# Nanobody mutations against an imm11 family protein

Target, an imm11 family protein from Flavobacteriales: MKYYFLKHIINEGDIYIPFEYGDSITLLRDNKDSKLKKIPFVGKKETDYYAVTGHVISNHFKTFLELNTIPNIEFIPITFENKKKEELKAYAIKFTTTEDCIDPEKSDVVILLDTIREINKISFKKDFNMKFFLIKGYDYEIVVDNDMKEAMEKSNLKGISFTVIDENYKF

Starting nanobody, numbered sequentially like the target: QVQLQESGGGLVQAGGSLRLSCAASGNFFSRLAFGWYRQAPGKEREFVAGIVIAGPNYADSVKGRFTISRDNAKNTVYLQMNSLKPEDTAVYYCAARFPSSSFLYWGQGTQVTVSS

The two are predicted to dock like this:
């Protein structure tokens, strides 16, 4: 079974969220107090993936995921706005689990306090089978299987690409 | 977990330049987002510059004078500070974040002093 990292792709003019607002995104995703109720964005072109922080996605991408019945995720609505007060409605993905999916014998990682501190090689457990998930201890890149990758490509989701997770992947 | 080590601070005359460096430990460097913050005496810590996959962004007070960059081969983030002013005097802190976390890792800070 092949697995892929879902990558955020930014083209000129694409909407994105500046670094300094990442705290606000994660606070709102986690239903915690945030000074900002509407988070600033820049850019003009809507895509389907706006920020790796919080895994912020479009309604189109959210609807795709709902139709594919992905377990272990929730969608937290967040309102973004630009300097012209134009609003963008989007969603942070809240993963309710992360997956203990790495084969410790075939992988080359250093884990400390449930966090992966170094990665040289990832191999997945033989019987592991999920379509859309986060790796336990390495929870900032979404992982998809080949079937999910092909389904996403057919849905014409913008602002993403896929990189195979194999022995040659450079971290 | 992530350890950040800043360098490059010091005393400089107004109009001068400094380059701050922030070395990050671990092989996750290319996955982290980074920022620079500063704190002047008696003031709150304020955002200066940040860099995400989409590119850099800057506080209005430094736009056009400061440049944030990253070198993945050296696991280092830089802040190039040009046309320095006395109001840029502060302790400068490097910050890093995993995208899925509200938690910021902080460096120890480096003093920048701009004399008139």
């Amino acid at each position: 079974m092949k697995y892929y990292f879902l990558k955020h792709i930014i083209n000129e003019g694409d909407i994105y969220i500046p670094f300094e607002y990442g705290d606000s995104i994660t606070l709102l995703r986690d239903n915690k107090d945030s000074k900002l109720k509407k988070i600033p964005f820049v850019g003009k072109k809507e895509t389907d993936y706006y920020a790796v922080t919080g895994h912020v996605i479009s309604n189109h991408f959210k609807t795709f995921l709902e139709l594919n019945t992905i377990p272990n995720i929730e969608f937290i609505p967040i309102t973004f706005e630009n300097k012209k007060k134009e609003e963008l409605k989007a969603y942070a993905i809240k993963f309710t689990t992360t997956e203990d999916c790495i084969d410790p014998e075939k992988s080359d990682v250093v884990i400390l306090l449930d966090t992966i501190r170094e990665i040289n090689k990832i191999s997945f457990k033989k019987d592991f089978n999920m379509k859309f998930f986060l790796i336990k201890g390495y929870d900032y890149e979404i992982v998809v299987d080949n079937d999910m990758k092909e389904a996403m490509e057919k849905s014409n989701l913008k602002g993403i690409s896929f990189t195979v997770i194999d022995e040659n992947y450079k971290f | 977990q992530v350890q950040l080590q800043e360098s490059g601070g010091g005393l400089v005359q107004a109009g001068g330049s400094l380059r701050l460096s922030c070395a990050a430990s671990g092989n996750f460097f290319s996955r982290l987002a980074f920022g620079w913050y500063r704190q002047a005496p008696g003031k709150e810590r304020e955002f200066v510059a940040g860099i995400v996959i989409a590119g850099p962004n800057y506080a209005d007070s430094v736009k056009g004078r400061f440049t944030i960059s990253r070198d993945n081969a050296k696991n280092t983030v830089y802040l190039q500070m040009n046309s320095l002013k006395p109001e840029d005097t502060a302790v400068y802190y490097c910050a890093a974040r995993f995208p899925s976390s509200s938690f910021l890792y902080w460096g120890q800070g480096t003093q920048v002093t701009v004399s008139s």

All structures and binding effects described here were computed, not measured.

## The loops facing target F19 and Y140

The first candidate, F28R+A33V+V52W, was predicted to weaken binding greatly relative to the starting nanobody, the initial reference. In CDR1, F28 had rested against target I116, R117, I119 and Y138, while A33 and CDR2's V52 met target F19. No reliable complex emerged, perhaps because a charge entered a largely hydrophobic patch or larger side chains crowded F19.

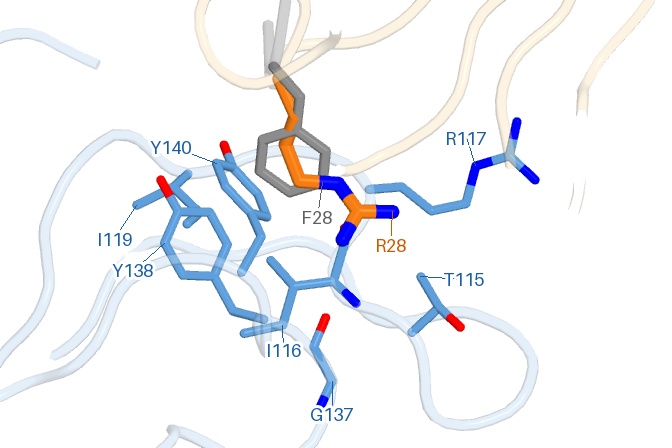
F28R overlaid on the reference pose near target I116, R117, I119 and Y138, with the old side chain gray, the new one orange and target residues blue. Only one of the repeated predictions is pictured each time, with dashes for its possible hydrogen bonds; the discussion ignores those that don't recur across predictions.

F98P+P99A, in CDR3, was predicted to strengthen binding greatly. F98 had lacked a consistent partner, whereas P98 lay against target Y140. A99 only grazed the target, giving up proline's closer contact with target V52 and Y140. Binder F28 and L32 also gained contact with Y140, suggesting that shifting the proline helped both loops settle around that ring. This became the reference.

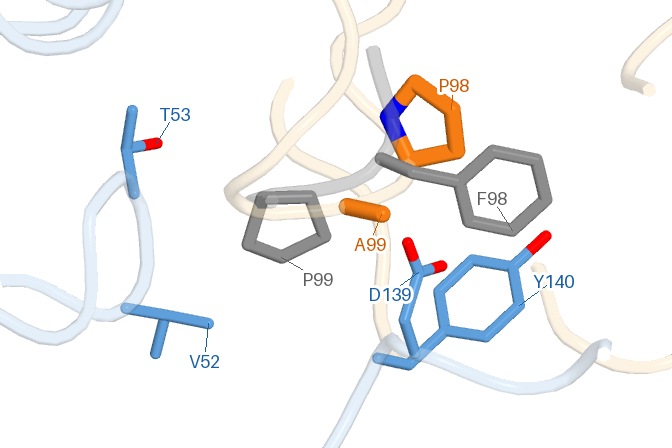
F98P and P99A with target V52, T53, D139 and Y140.

For G50V+S100A, the prediction was much weaker binding, with no dependable pose. CDR2's G50 had brushed target F19, where valine may not fit. CDR3's S100 had hydrogen-bonded to target H55 and, through its backbone, to R29; alanine lacks serine's hydroxyl.

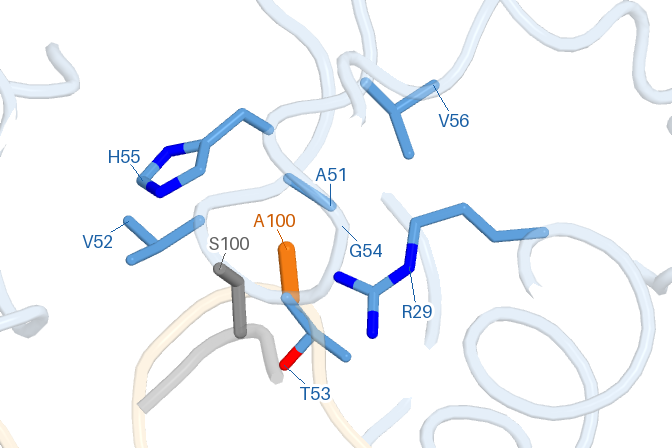
S100A overlaid on the reference pose near target R29, T53 and H55.

A54I+G55W, in CDR2, was predicted to strengthen binding. I54 lost alanine's contacts with target I10 and Y16, but W55, replacing an unengaged glycine, spread across I10, N11, E12 and Y16 and hydrogen-bonded to the I10 backbone. Tryptophan's broad ring and NH donor plausibly suited this loop, though neither mutation was tried alone. Both entered the reference.

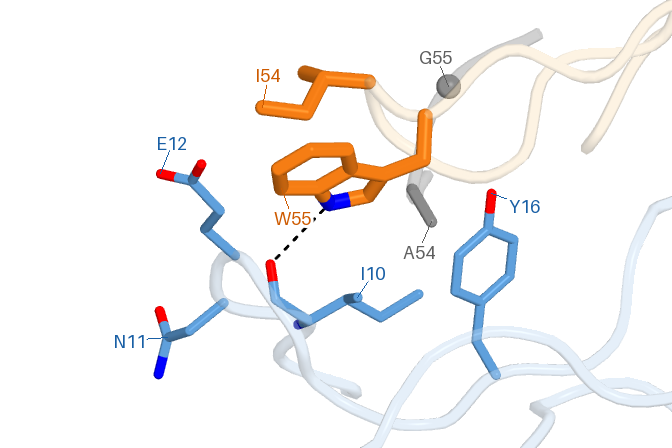
A54I and G55W with target I10, N11, E12 and Y16.

## CDR1 and its neighbouring loops

F28Y+F34I+R97E was predicted to weaken binding sharply and left the pose uncertain. F28 had nestled among target residues including I119, Y138, Y140 and F171, where a hydroxyl might be hard to bury. F34 had only skimmed target F19. CDR3's R97 had hydrogen-bonded to the F19 backbone and formed a salt bridge with target D23, which glutamate would probably repel.

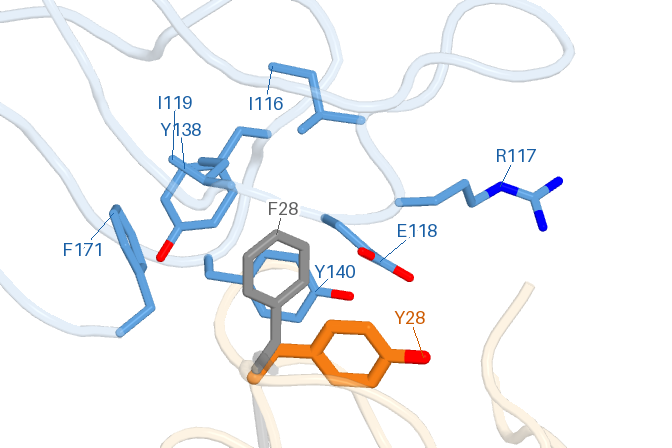
F28Y overlaid on the reference pose among target I119, Y138, Y140 and F171.

Much weaker binding was predicted for N27V+G35Y, both in CDR1. N27 had touched target E118 and hydrogen-bonded to the I119 backbone, which a valine side chain cannot do. G35 had sat just within reach of target F19, possibly leaving no room for tyrosine. The model could not place this candidate reliably.

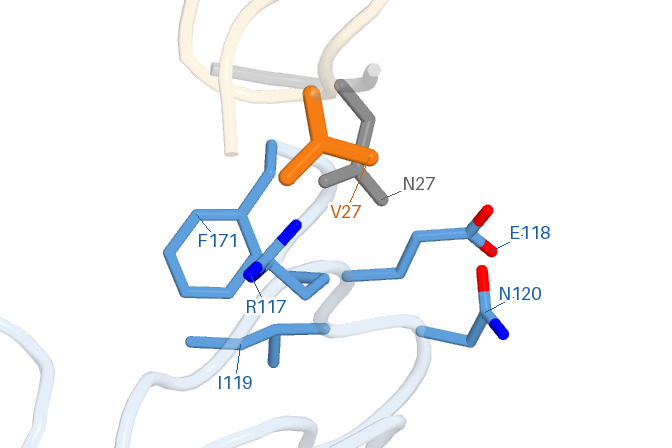
N27V overlaid on the reference pose near target E118 and I119.

With W55G+S102D, predicted binding weakened greatly and no clear pose remained. Glycine removed the ring covering target I10 and Y16, while aspartate put a negative charge in CDR3 near target D23, which S102 had lightly touched. Earlier designs had docked with G55, so losing tryptophan may not be the whole explanation.

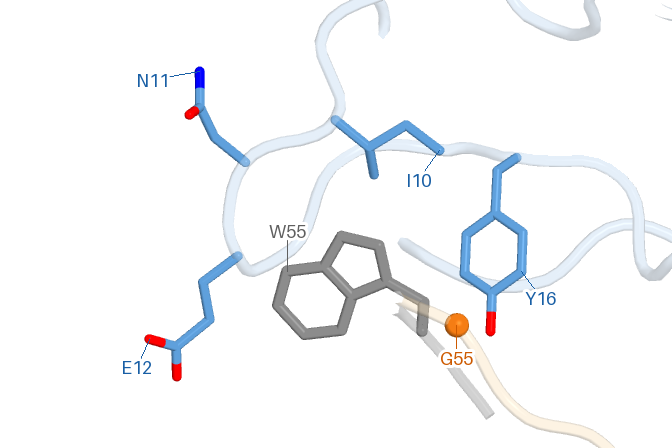
W55G with target I10, N11, E12 and Y16.

F28W+N57F was predicted to weaken binding substantially, without a trustworthy complex. Tryptophan may have been too large for F28's site. In CDR2, N57 had touched target P18 and made a hydrogen bond to Y16 that phenylalanine could not replace.

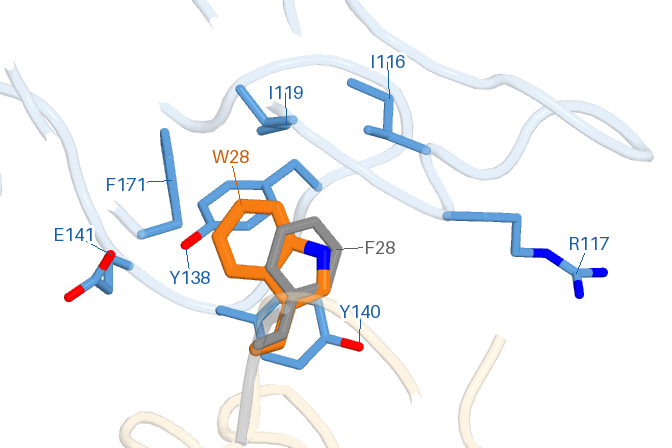
F28W overlaid on the reference pose among target I119, Y138, Y140 and F171.

G35L+P98F brought a large predicted weakening of binding and no settled pose. Leucine added bulk near target F19, and phenylalanine replaced the proline lying against target Y140. The starting nanobody had docked with F98, so that reversal alone might not account for the result.

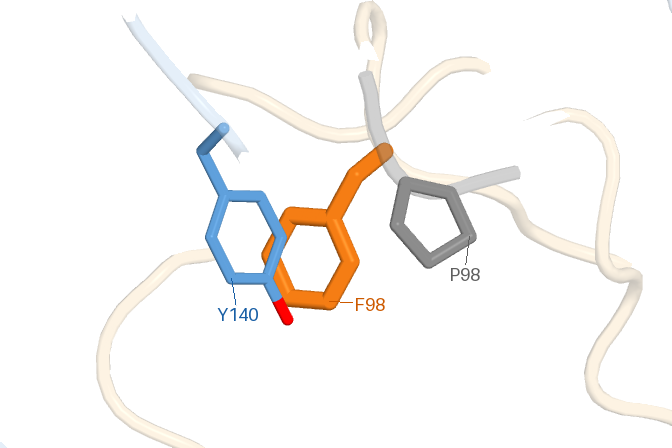
P98F overlaid on the reference pose beside target Y140.

N27R+L32V, in CDR1, was predicted to weaken binding. R27 gained a salt bridge with target E118 and a hydrogen bond to N120, but lost asparagine's bond to the I119 backbone. The shorter V32 scarcely reached target Y140, and binder F28 lost contact with E118 and I119. The new polar contacts apparently did not make up for the looser fit.

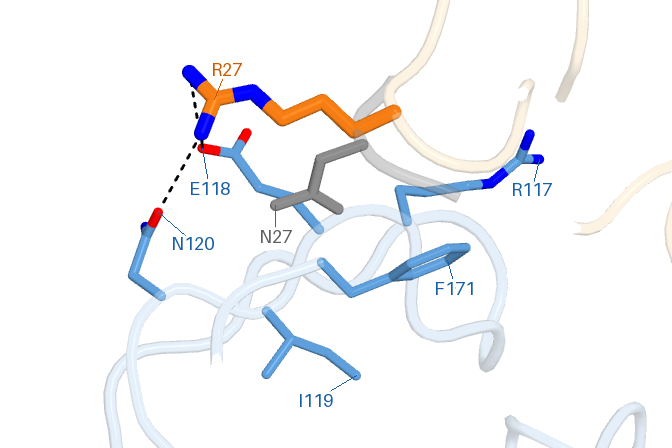
N27R with target E118, I119, N120 and F171.

## CDR3 and the surrounding contacts

Binding was predicted to weaken greatly with V52A+A99R, which had no credible pose. Shortening binder V52 probably reduced its cover of target F19. In the reference, A99 sat against target V52 and Y140, a site that may not accommodate a long, charged arginine.

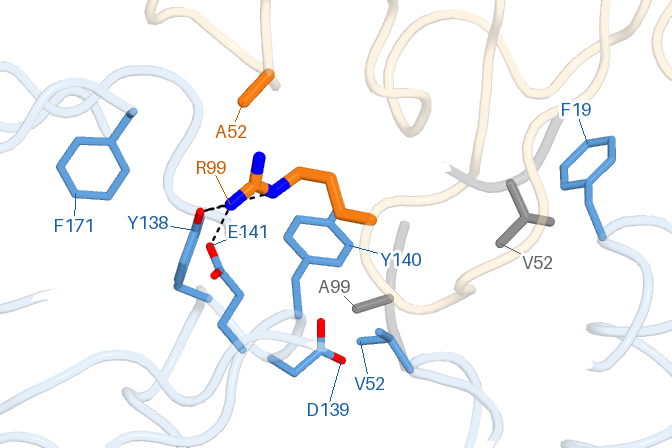
V52A and A99R with target F19, V52, D139 and Y140.

V52T+N57H+S100I was predicted to weaken binding markedly, and its placement was unresolved. Threonine brought a hydroxyl to the nonpolar contact with target F19, histidine altered the hydrogen-bond partner of target Y16, and isoleucine removed the hydroxyl of S100, which in this reference bonded to target D139. Any of these could have contributed.

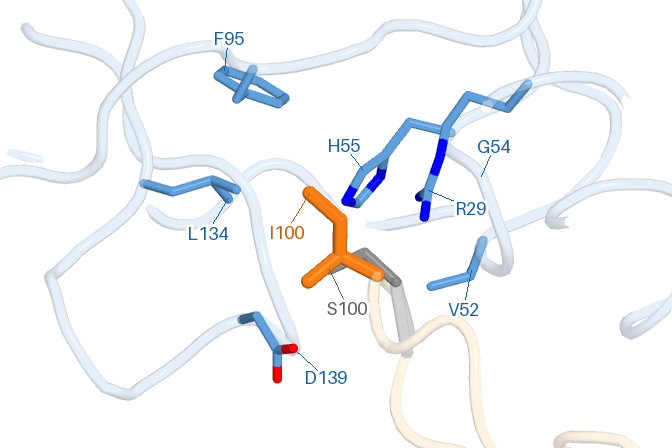
S100I with target R29, H55 and D139.

For F28W+L32M+R97I, predicted binding was far weaker, with no convincing arrangement. The first two mutations reshaped side chains touching target Y140. Isoleucine could not reproduce R97's salt bridge to target D23 or offer a side-chain hydrogen bond to the F19 backbone.

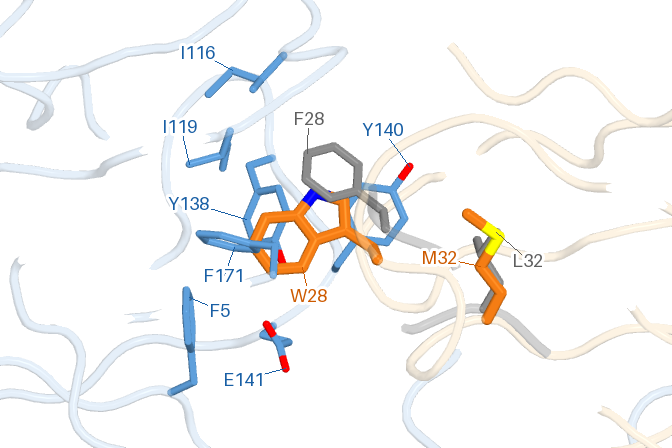
F28W and L32M overlaid on the reference pose near target I119, Y138 and Y140.

R31M+G35Y was predicted to weaken binding severely and yielded no reliable pose. Despite lying near the positive target K7, CDR1's R31 had formed a salt bridge with E141 and a hydrogen bond to Y169. Methionine gave up that chemistry, although tyrosine crowding target F19 could also explain the outcome.

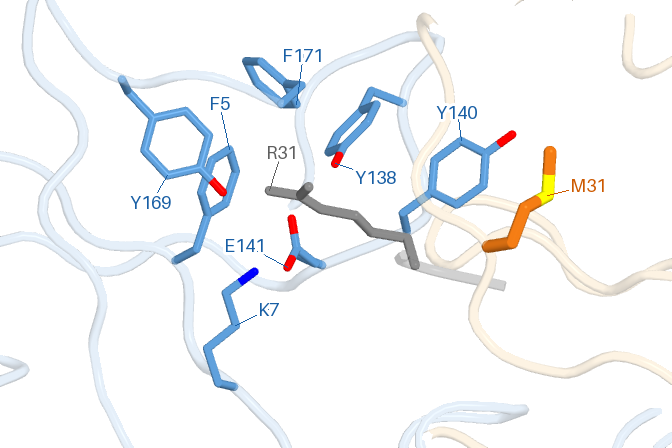
R31M overlaid on the reference pose near target K7, E141 and Y169.

A large weakening of binding was predicted for G50S+A99V+S101R, whose pose was doubtful. Each mutation enlarged a small residue: G50 near target F19, A99 against target V52 and Y140, and S101 at the fringe of target T26 and D139. Crowding was plausible, but the contacts did not single out a cause.

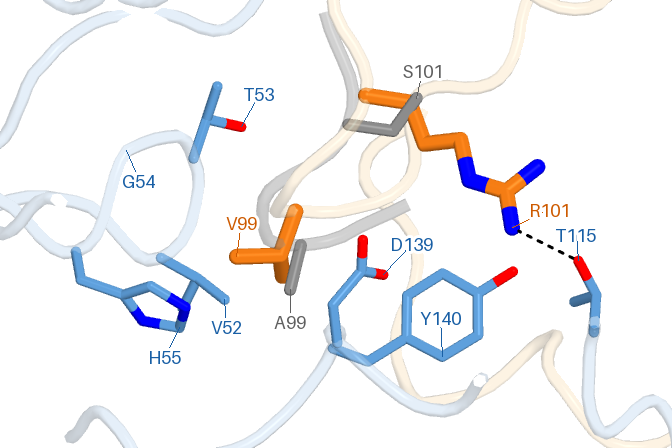
A99V and S101R with target V52, D139 and Y140.

L32Y+N57D+A99P was predicted to strengthen binding. Y32 kept leucine's contact with target Y140, now ring to ring. D57 preserved the hydrogen bond to target Y16 and lay closer against it. P99 met target V52 and Y140 as alanine had, perhaps stiffening CDR3. Binder S102 gained a backbone hydrogen bond to target T26, while R97 lost its salt bridge to D23. No mutation could be credited individually, and all three entered the reference.

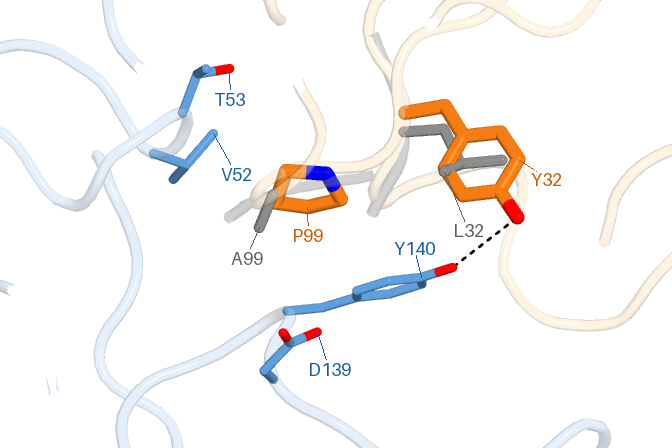
L32Y and A99P with target V52, T53, D139 and Y140.

## What this target wants

That last candidate was the best overall, with a confidently modelled interface and much stronger predicted binding than the start. It carried L32Y+A54I+G55W+N57D+F98P, with position 99 back to proline.

Final nanobody: QVQLQESGGGLVQAGGSLRLSCAASGNFFSRYAFGWYRQAPGKEREFVAGIVIIWPDYADSVKGRFTISRDNAKNTVYLQMNSLKPEDTAVYYCAARPPSSSFLYWGQGTQVTVSS

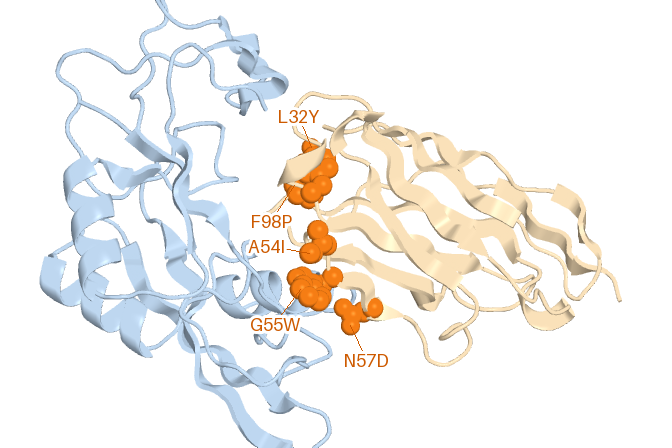
The final complex, with the target pale blue, the nanobody pale orange and side chains that differ from the start as orange spheres.

The predictions favored surrounding target Y140 with rings: binder F28, Y32, P98 and P99. Beside them, R31 supplied a positive partner for target E141. Target F19 was met by compact, nonpolar A33 and V52, together with Y37, L104 and R97, which hydrogen-bonded to its backbone. Around target I10 and Y16, the favored combination was a broad aromatic at binder position 55 and a small hydrogen-bonding side chain at 57.

The predictions disfavored candidates that replaced binder F28, R31, V52, R97 or S100, enlarged G35 or G50, or put valine or arginine at 99. Because mutations always came in groups, these are cautions about combinations. Overall, the modelled interface rewarded close fit around the target's aromatic residues more consistently than it rewarded salt bridges.